Scientist: The target is dTDP-4-dehydrorhamnose 3,5-epimerase, with this sequence: MNVIKTEIPDVLIFEPKVFSDERGFFFESFNQKVFEEAVGRKVKFVQDNHSKSSKGVLRGLHYQLEPYAQAKLVRCMVGEVFDVAVDIRKSSPTFGKWVGVNLSAENKHQLWIPEGFAHGFLVLSNTAEVLYKTNNYYNKENERNIIWNDNTIDIDWPELNINVILSTKDKCASHINKIDYF

The binder is a nanobody that starts as: QVQLVESGGSLVQPGGSLRLSCAASGRTIRRLTVGWFRQAPGKEREFVAAITAYYGTTNYADSAKGRFTLSRDNTKNTVYLQMNSLKPDDTAVYYCAAVRYASNPRNPSSYDYWGQGTQVTVSS

The predicted pose of the binder on its target:
Amino acid sequence: MNVIKTEIPDVLIFEPKVFSDERGFFFESFNQKVFEEAVGRKVKFVQDNHSKSSKGVLRGLHYQLEPYAQAKLVRCMVGEVFDVAVDIRKSSPTFGKWVGVNLSAENKHQLWIPEGFAHGFLVLSNTAEVLYKTNNYYNKENERNIIWNDNTIDIDWPELNINVILSTKDKCASHINKIDYF
Amino acid sequence: QVQLVESGGSLVQPGGSLRLSCAASGRTIRRLTVGWFRQAPGKEREFVAAITAYYGTTNYADSAKGRFTLSRDNTKNTVYLQMNSLKPDDTAVYYCAAVRYASNPRNPSSYDYWGQGTQVTVSS
């Protein structure tokens, strides 16, 4: 497992050690001991989420407020996505900054997104399946959204020759200046 | 679509200085992570330095720290590698590489676009 710090220090990229031969590959997609050593604290994942989406689908930006704040460990099982974390901790020196990573079945990379970040992804391949672990349960009352194309955050989403496909909630999300911050 | 052109490679004496340029086209340099790699004859391509998209965080190989400095000029769409205190061991072809976002900016496999290279030779 190789651990790569991003420009937002609390957001980490994991590169697994992959063992390959003529039959295919093997790797430990999750190892609790190795993971906790890398992030420097205990994290109990309690829920896995799995989605399948077509090209141009954008899901995000999503977070949950305390006491239901979620950290996420995100991977792409099928296809490829541009996966994004946005720092929404008001007192953070990186507040309003973002990190985007290509996650794919091919590269097997994972993005660690701590509590206090909003999360979203754009599907780049014809089909993508995204799985992520969370350390807290879904809570409808504390779920929040940020508009994907907020001009203050200014995420550099890859250009596709099609319009992004959004849920109603994601189309109508608030701008970062009008959200509940961490 | 992104094209990279290196320039500035030449013959210099030990202890000399040289500035390499990487001019980009097809995408604004601010939106690219740009890395410099070098390859000496019979050796694998090795990481020299990188500057990240947007925030401009710099990364240097141990062999480059204290001697080499990256800078970015958005108006000329160019990244510069200033090389000081050059040694014979710095002799190599220097390549500019770019990508929208590099998971590991030190790994050449992270980069989608490559220049043709510019020769740096350090000898008396």
């Amino acid at each position: 497992m190789n651990v790569i710090k991003t420009e937002i220090p609390d957001v980490l990229i994991f590169e697994p050690k992959v063992f390959s031969d003529e039959r295919g590959f093997f790797f430990e997609s999750f190892n609790q001991k190795v993971f906790e050593e890398a992030v420097g604290r205990k994290v109990k994942f309690v829920q896995d989420n799995h989605s399948k989406s077509s090209k141009g689908v954008l899901r995000g930006l999503h977070y949950q407020l305390e006491p239901y704040a979620q950290a996420k460990l995100v991977r792409c099982m099928v296809g490829e996505v541009f996966d994004v974390a946005v720092d929404i901790r008001k007192s953070s020196p990186t507040f309003g900054k973002w990190v985007g990573v290509n996650l794919s079945a091919e590269n097997k990379h994972q993005l660690w997104i701590p509590e206090g970040f909003a999360h979203g992804f754009l599907v780049l391949s014809n089909t993508a399946e995204v799985l992520y672990k969370t350390n807290n349960y879904y809570n409808k009352e504390n779920e929040r959204n940020i508009i994907w194309n907020d001009n203050t955050i200014d995420i550099d989403w890859p250009e596709l020759n099609i319009n992004v496909i959004l849920s109603t909630k994601d189309k109508c999300a608030s701008h970062i200046n009008k959200i509940d911050y961490f | 679509q992104v094209q990279l052109v290196e320039s500035g490679g030449s013959l210099v004496q030990p202890g000399g200085s040289l500035r390499l340029s990487c001019a980009a086209s097809g995408r604004t340099i601010r939106r690219l992570t740009v890395g410099w790699f070098r390859q000496a004859p019979g050796k694998e391509r090795e990481f020299v330095a990188a500057i990240t998209a947007y925030y401009g965080t710099t990364n240097y190989a141990d062999s480059a720290k204290g001697r080499f400095t990256l800078s970015r000029d958005n108006t000329k769409n160019t990244v510069y590698l200033q090389m000081n205190s050059l040694k014979p061991d710095d002799t190599a072809v220097y390549y500019c590489a770019a990508v929208r976002y590099a998971s590991n900016p030190r790994n050449p496999s992270s980069y989608d676009y490559w220049g043709q290279g510019t020769q740096v030779t350090v000898s008396s």

Where do they meet?

Colleague: At a patch of target strands carrying Ile13, Phe82, Trp98, Val101 and His109, bordered by loops with the acidic Glu7, Asp154, Asp156 and Glu159. Numbering is sequential along each chain, with no antibody scheme. The binder's CDR1 loop faces Asp156, CDR2 covers Glu7 and Trp98, and CDR3 lies across the strands. All structures and binding effects here are computed, not measured.

Scientist: What happens with tyrosine 55 to arginine and tyrosine 101 to tryptophan in the binder?

Colleague: Computed binding goes down sharply against the parent, meaning the best design so far. Binder Tyr55 normally rests against target Glu7 and Lys97 and hydrogen-bonds to the Trp98 backbone, while binder Tyr101 meets target Val101. The variant has no reliable placement, and neither swap can be blamed alone. The parent stays.

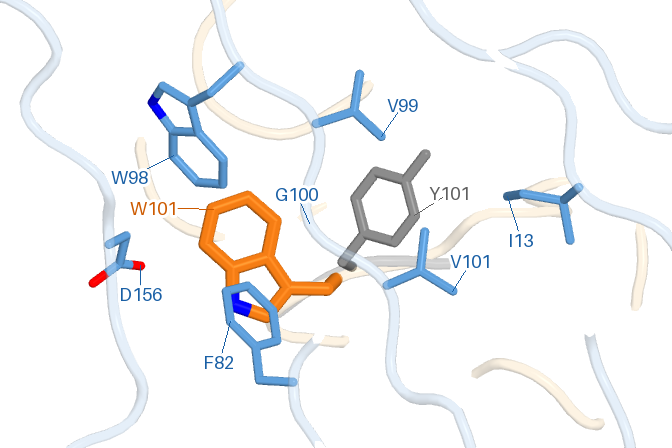
Tyrosine 101 to tryptophan, overlaid on the parent's pose, with the old side chain gray, the new one orange, and target residues including Phe82, Trp98 and Val101 blue. Here and below, any dashes link polar atoms that lie close in one sampled model; only those that persist from model to model count as bonds in the text.

Scientist: And threonine 57 to serine with serine 110 to glycine?

Colleague: That variant underperforms badly in silico. Binder Thr57 only grazes target Glu7 and binder Ser110 has no lasting contact, so the contacts don't explain why the binding position becomes uncertain. Both swaps could make the loops more flexible.

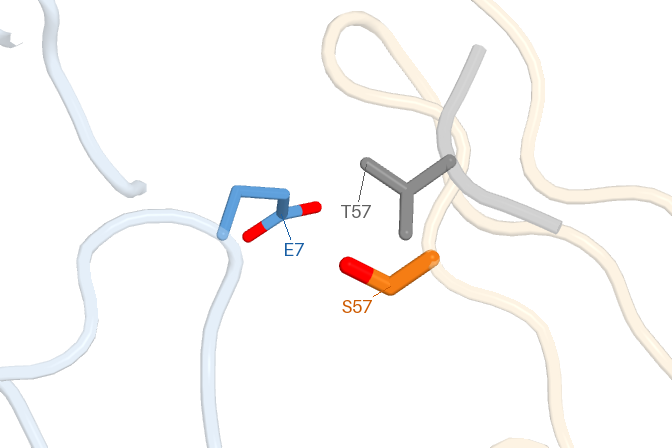
Threonine 57 to serine, beside target Glu7.

Scientist: What about arginine 27 to methionine, tyrosine 54 to tryptophan, tyrosine 55 to threonine and serine 103 to arginine?

Colleague: Together they are predicted to weaken binding greatly. In the parent, Arg27 forms a salt bridge with target Asp156, while Tyr54, Tyr55 and Ser103 hydrogen-bond to target Asp156, Trp98 and His109, respectively. All three loops change at once and no dependable complex emerges, so the cause stays open.

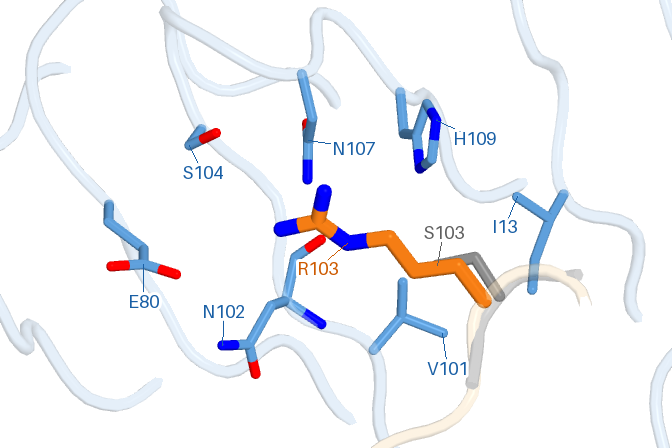
Serine 103 to arginine, overlaid on the parent's pose near target Ile13, Asn102 and His109.

Scientist: How does arginine 31 to isoleucine fare?

Colleague: It is far less likely to bind, by the model. Binder Arg31 pairs with the negative charge of target Asp156, which a hydrocarbon side chain cannot do. This swap alone leaves the binder without a clear placement, suggesting that the salt bridge matters.

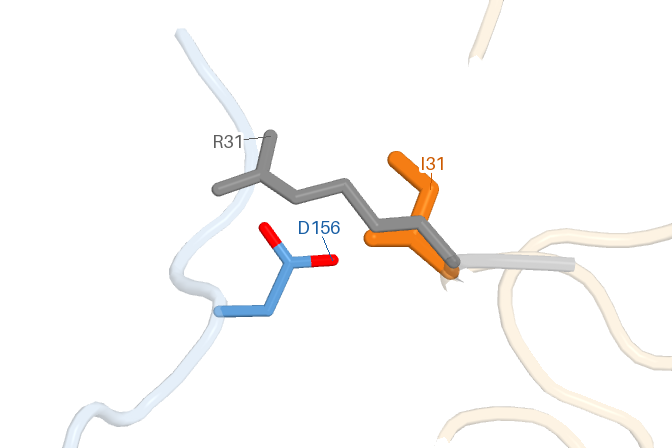
Arginine 31 to isoleucine, overlaid on the parent's pose beside target Asp156.

Scientist: And glycine 56 to lysine?

Colleague: Computed binding drops steeply. Binder Gly56 hardly reaches target Glu7, and the variant offers no trustworthy contacts to compare. Glycine allows backbone angles that other residues resist, so CDR2 may need it to position the neighboring Tyr55.

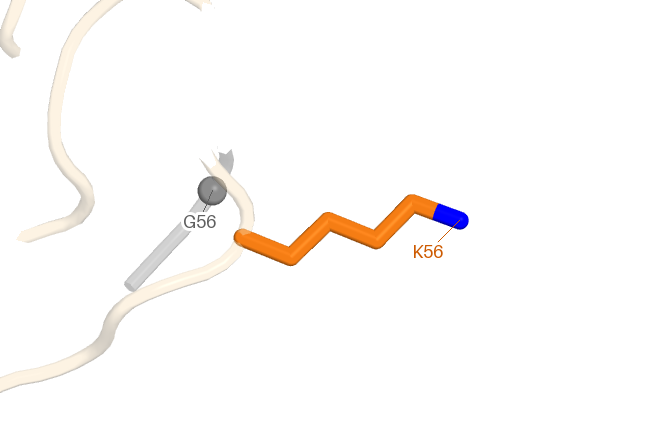
Glycine 56 to lysine, overlaid on the parent's pose, with no target residue close enough to draw.

Scientist: What does serine 103 to threonine do?

Colleague: It is predicted to strengthen binding, and this variant replaces the starting design as the parent. The contacts at that position don't explain the gain: binder Ser103 sits against target Ile13 and hydrogen-bonds to His109, whereas the threonine only brushes target Ile4 and Ile13. Its branched side chain might steady CDR3.

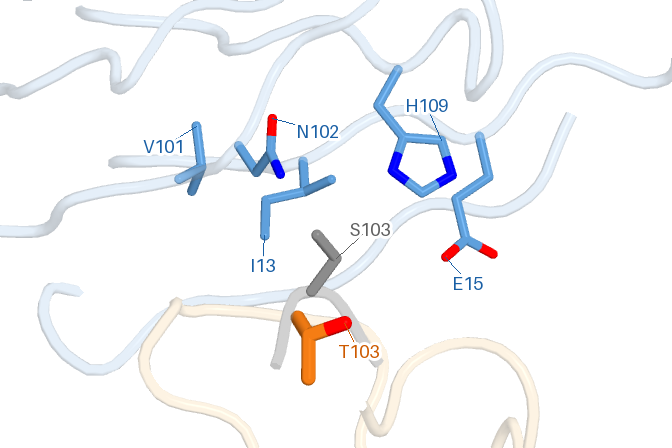
Serine 103 to threonine, near target Ile13, Val101 and His109.

Scientist: On that parent, what about tyrosine 55 to glutamate?

Colleague: The variant heavily underperforms in silico, with no settled position on the target. It gives up the ring lying against target Glu7 and Lys97, and the hydroxyl that can reach the Trp98 backbone. As a lone swap, it points to the value of binder Tyr55. Repulsion from target Glu7 may add to the cost.

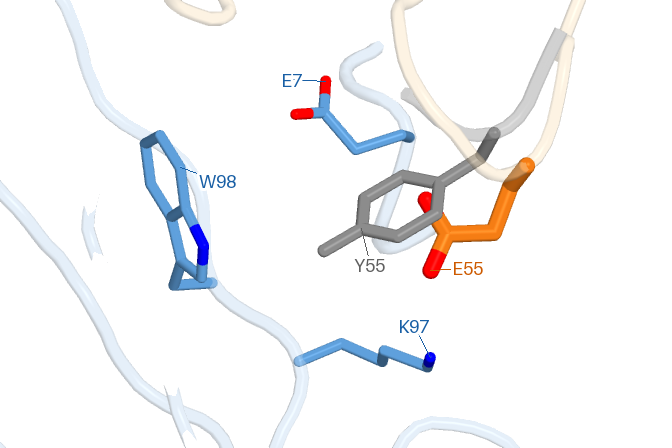
Tyrosine 55 to glutamate, with target Glu7, Lys97 and Trp98.

Scientist: Take tyrosine 54 to lysine, tyrosine 101 to histidine, alanine 102 to threonine and asparagine 104 to valine. What follows?

Colleague: Computed binding goes down a long way, and the binder shifts. Its Lys54 reaches target Asp154 and the Ile153 backbone, abandoning the tyrosine's contacts with Trp98 and Asp156. Binder His101 keeps target Phe82 but loses Asn102. Hydrogen bonds also disappear from binder positions 55, 102 and 104, to target Trp98, Gly100 and Glu15, respectively. The lysine's new salt bridge apparently cannot offset these losses.

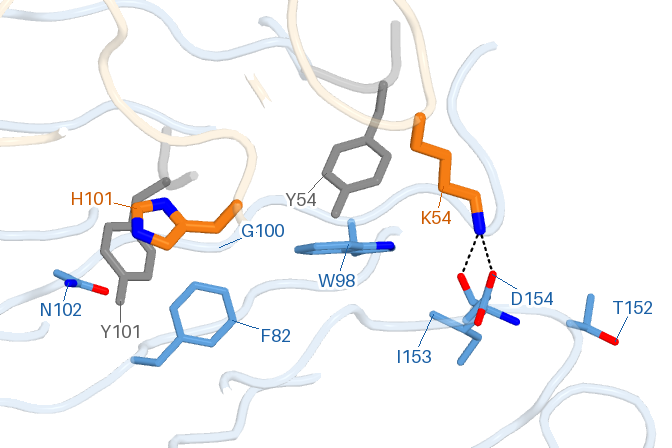
Tyrosine 101 to histidine and tyrosine 54 to lysine, with target Phe82, Trp98, Ile153 and Asp154.

Scientist: And tyrosine 55 to arginine with threonine 103 to leucine?

Colleague: By the model, that variant is much less likely to bind, and its placement is unresolved. Binder Thr103 makes only faint contacts, while Tyr55 is held among target Glu7, Lys97 and Trp98. Losing the tyrosine could suffice, so leucine's effect is unknown.

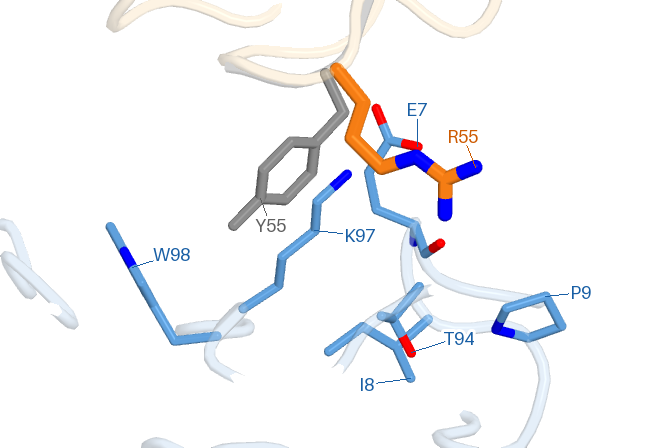
Tyrosine 55 to arginine, overlaid on the parent's pose near target Glu7, Lys97 and Trp98.

Scientist: How about tyrosine 55 to serine with glycine 56 to aspartate?

Colleague: The pair is predicted to weaken binding severely, leaving no convincing complex. Serine keeps a hydroxyl but is probably too short to reach the target's Trp98 backbone. Aspartate restricts the binder's backbone and brings an acid near target Glu7. Either could be responsible.

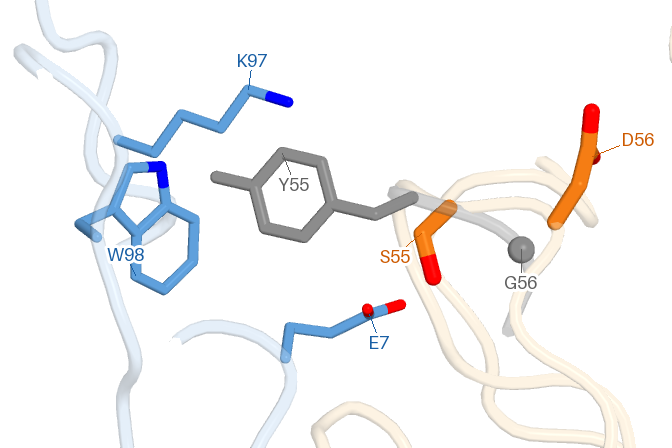
Tyrosine 55 to serine and glycine 56 to aspartate, overlaid on the parent's pose by target Glu7, Lys97 and Trp98.

Scientist: What comes of alanine 102 to isoleucine?

Colleague: A large fall in computed binding. In the parent, Ala102 makes a backbone-to-backbone hydrogen bond with target Gly100, bringing the chains close together. The variant cannot be placed reliably, perhaps because a bulky, branched side chain doesn't fit there.

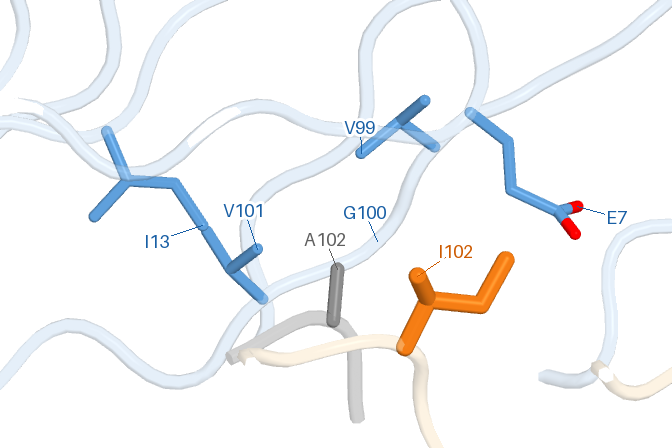
Alanine 102 to isoleucine, near target Val99, Gly100 and Val101.

Scientist: What about threonine 52 to asparagine, tyrosine 54 to histidine, tyrosine 101 to histidine and threonine 103 to glutamine?

Colleague: This variant outperforms in silico and becomes the parent. Binder Gln103 now lies against target Ile13, Val101 and Asn102, hydrogen-bonding to His109 and the Asn102 backbone. Binder His101 keeps target Phe82, trades Asn102 for Trp98 and Asp156, and bonds to the Asp156 backbone. Binder Asn52 and His54 retain their predecessors' packing without the hydrogen bonds.

Elsewhere, binder Tyr55 gains a second bond to target Trp98, while binder Ala102 and Asn104 lose theirs to target Gly100 and Glu15. CDR3 side chains that both pack and hydrogen-bond may outweigh the losses, but no single swap can take the credit.

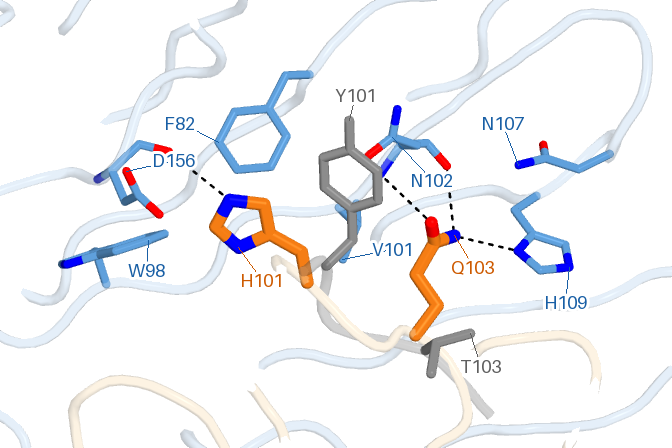
Tyrosine 101 to histidine and threonine 103 to glutamine, with target Phe82, Trp98, Asn102, His109 and Asp156.

Scientist: And arginine 106 to tyrosine?

Colleague: Computed binding is essentially unchanged, so the parent stays. Neither side chain keeps in contact with the target. Binder Arg100 picks up a hydrogen bond to the target's Trp157 backbone, with no evident benefit.

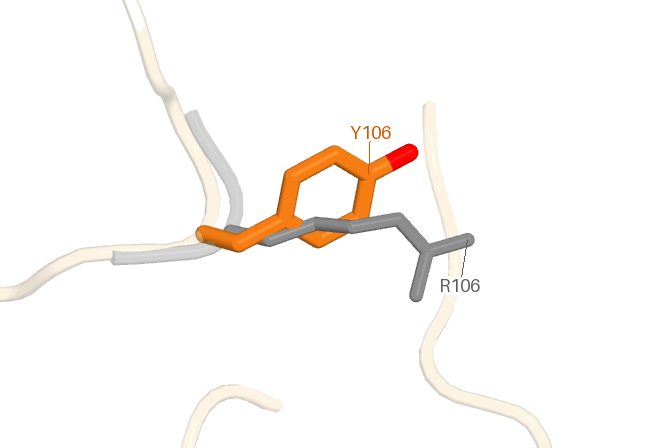
Arginine 106 to tyrosine, with no target residue close enough to draw.

Scientist: What if glutamine 103 to asparagine accompanies arginine 106 to tyrosine?

Colleague: Computed binding goes up, and both swaps carry forward. Binder Asn103 keeps glutamine's contacts, including both hydrogen bonds, and adds packing against target His109. Since the swap at 106 is neutral alone, asparagine is the likely source of the gain. The same amide on a chain one carbon shorter may fit more snugly.

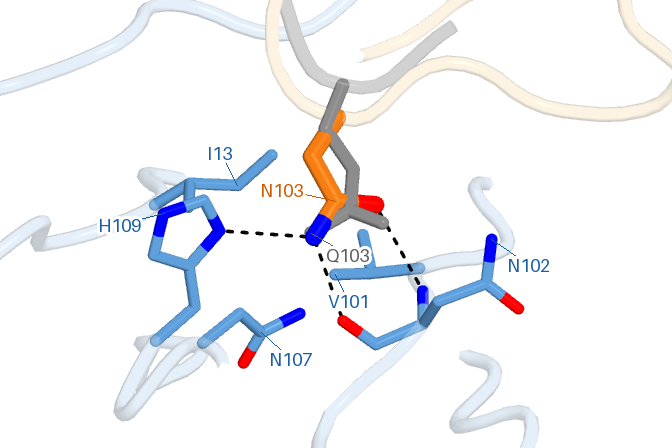
Glutamine 103 to asparagine, among target Ile13, Val101, Asn102 and His109.

Scientist: How do arginine 31 to tryptophan and asparagine 52 to arginine fare?

Colleague: They are predicted to weaken binding substantially. Binder Arg52 gains a salt bridge with target Glu7, but binder Trp31 gives up the one with target Asp156, merely resting against it, Trp98 and Asp154. Binder His54 also loses its packing against that Asp156, and hydrogen bonds from binder His101 and Thr57 disappear. Disruption around target Asp156 is a plausible cause, consistent with the isoleucine swap at 31.

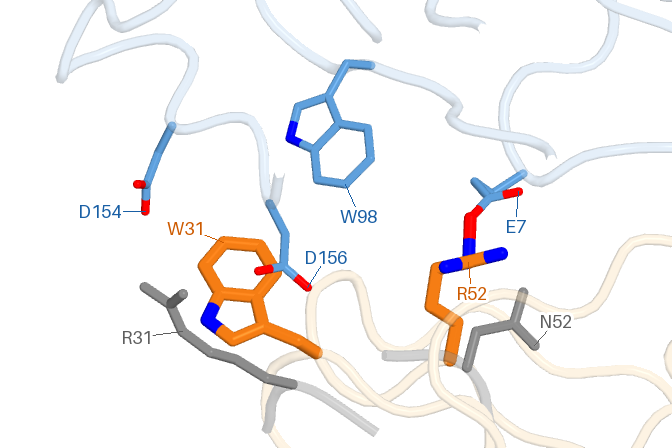
Arginine 31 to tryptophan and asparagine 52 to arginine, with target Glu7, Trp98, Asp154 and Asp156.

Scientist: And arginine 31 to glutamine with tyrosine 55 to arginine?

Colleague: That variant underperforms by a wide margin in silico and has no well-defined position. Glutamine is polar but lacks the charge for a salt bridge with target Asp156, and arginine probably cannot reproduce tyrosine's fit beside target Trp98. Their shares of the loss can't be separated.

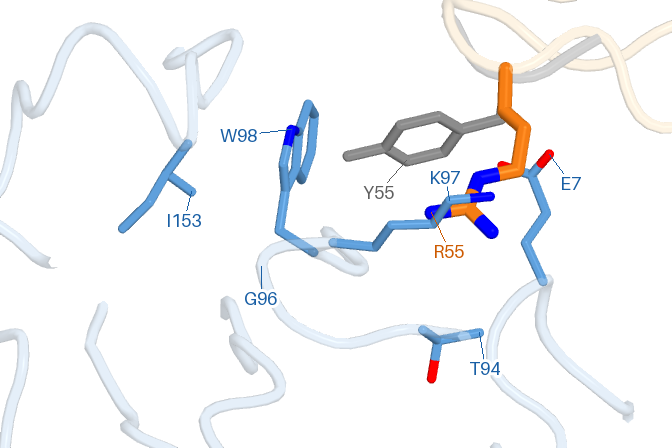
Tyrosine 55 to arginine, overlaid on the parent's pose among target Glu7, Lys97 and Trp98.

Scientist: Which design is best overall?

Colleague: The one carrying Asn52, His54, His101, Asn103 and Tyr106, which by the model is far more likely to bind than the starting design and has a confidently predicted interface. Its sequence is: QVQLVESGGSLVQPGGSLRLSCAASGRTIRRLTVGWFRQAPGKEREFVAAINAHYGTTNYADSAKGRFTLSRDNTKNTVYLQMNSLKPDDTAVYYCAAVRHANNPYNPSSYDYWGQGTQVTVSS

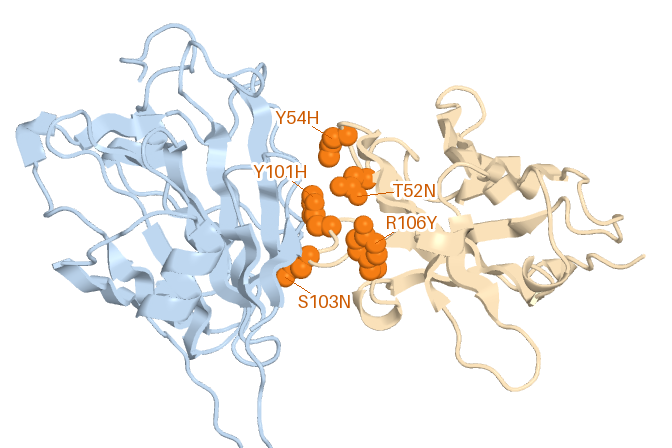
The whole final complex, with the target pale blue, the binder pale orange and side chains that differ from the start as orange spheres.

Scientist: So what does this target want from a binder?

Colleague: The predictions favor positive charges along the target's acidic loop: binder Arg30 facing Asp154, Arg31 facing Asp156, and Arg100 facing Asp156 and Glu159. Around target Trp98 they favor polar aromatic rings, most clearly binder Tyr55, with histidines at 54 and 101 supported only as part of a group of swaps. At binder position 103 they favor a short amide that reaches target His109 and the Asn102 backbone. Target Glu7 is met by the binder's neutral, polar Asn52 and Thr57.

They argue against replacing binder Arg31 or Tyr55, or adding bulk at Gly56 or Ala102. They also caution against gaining a new salt bridge at the expense of the contacts around target Trp98 and Asp156.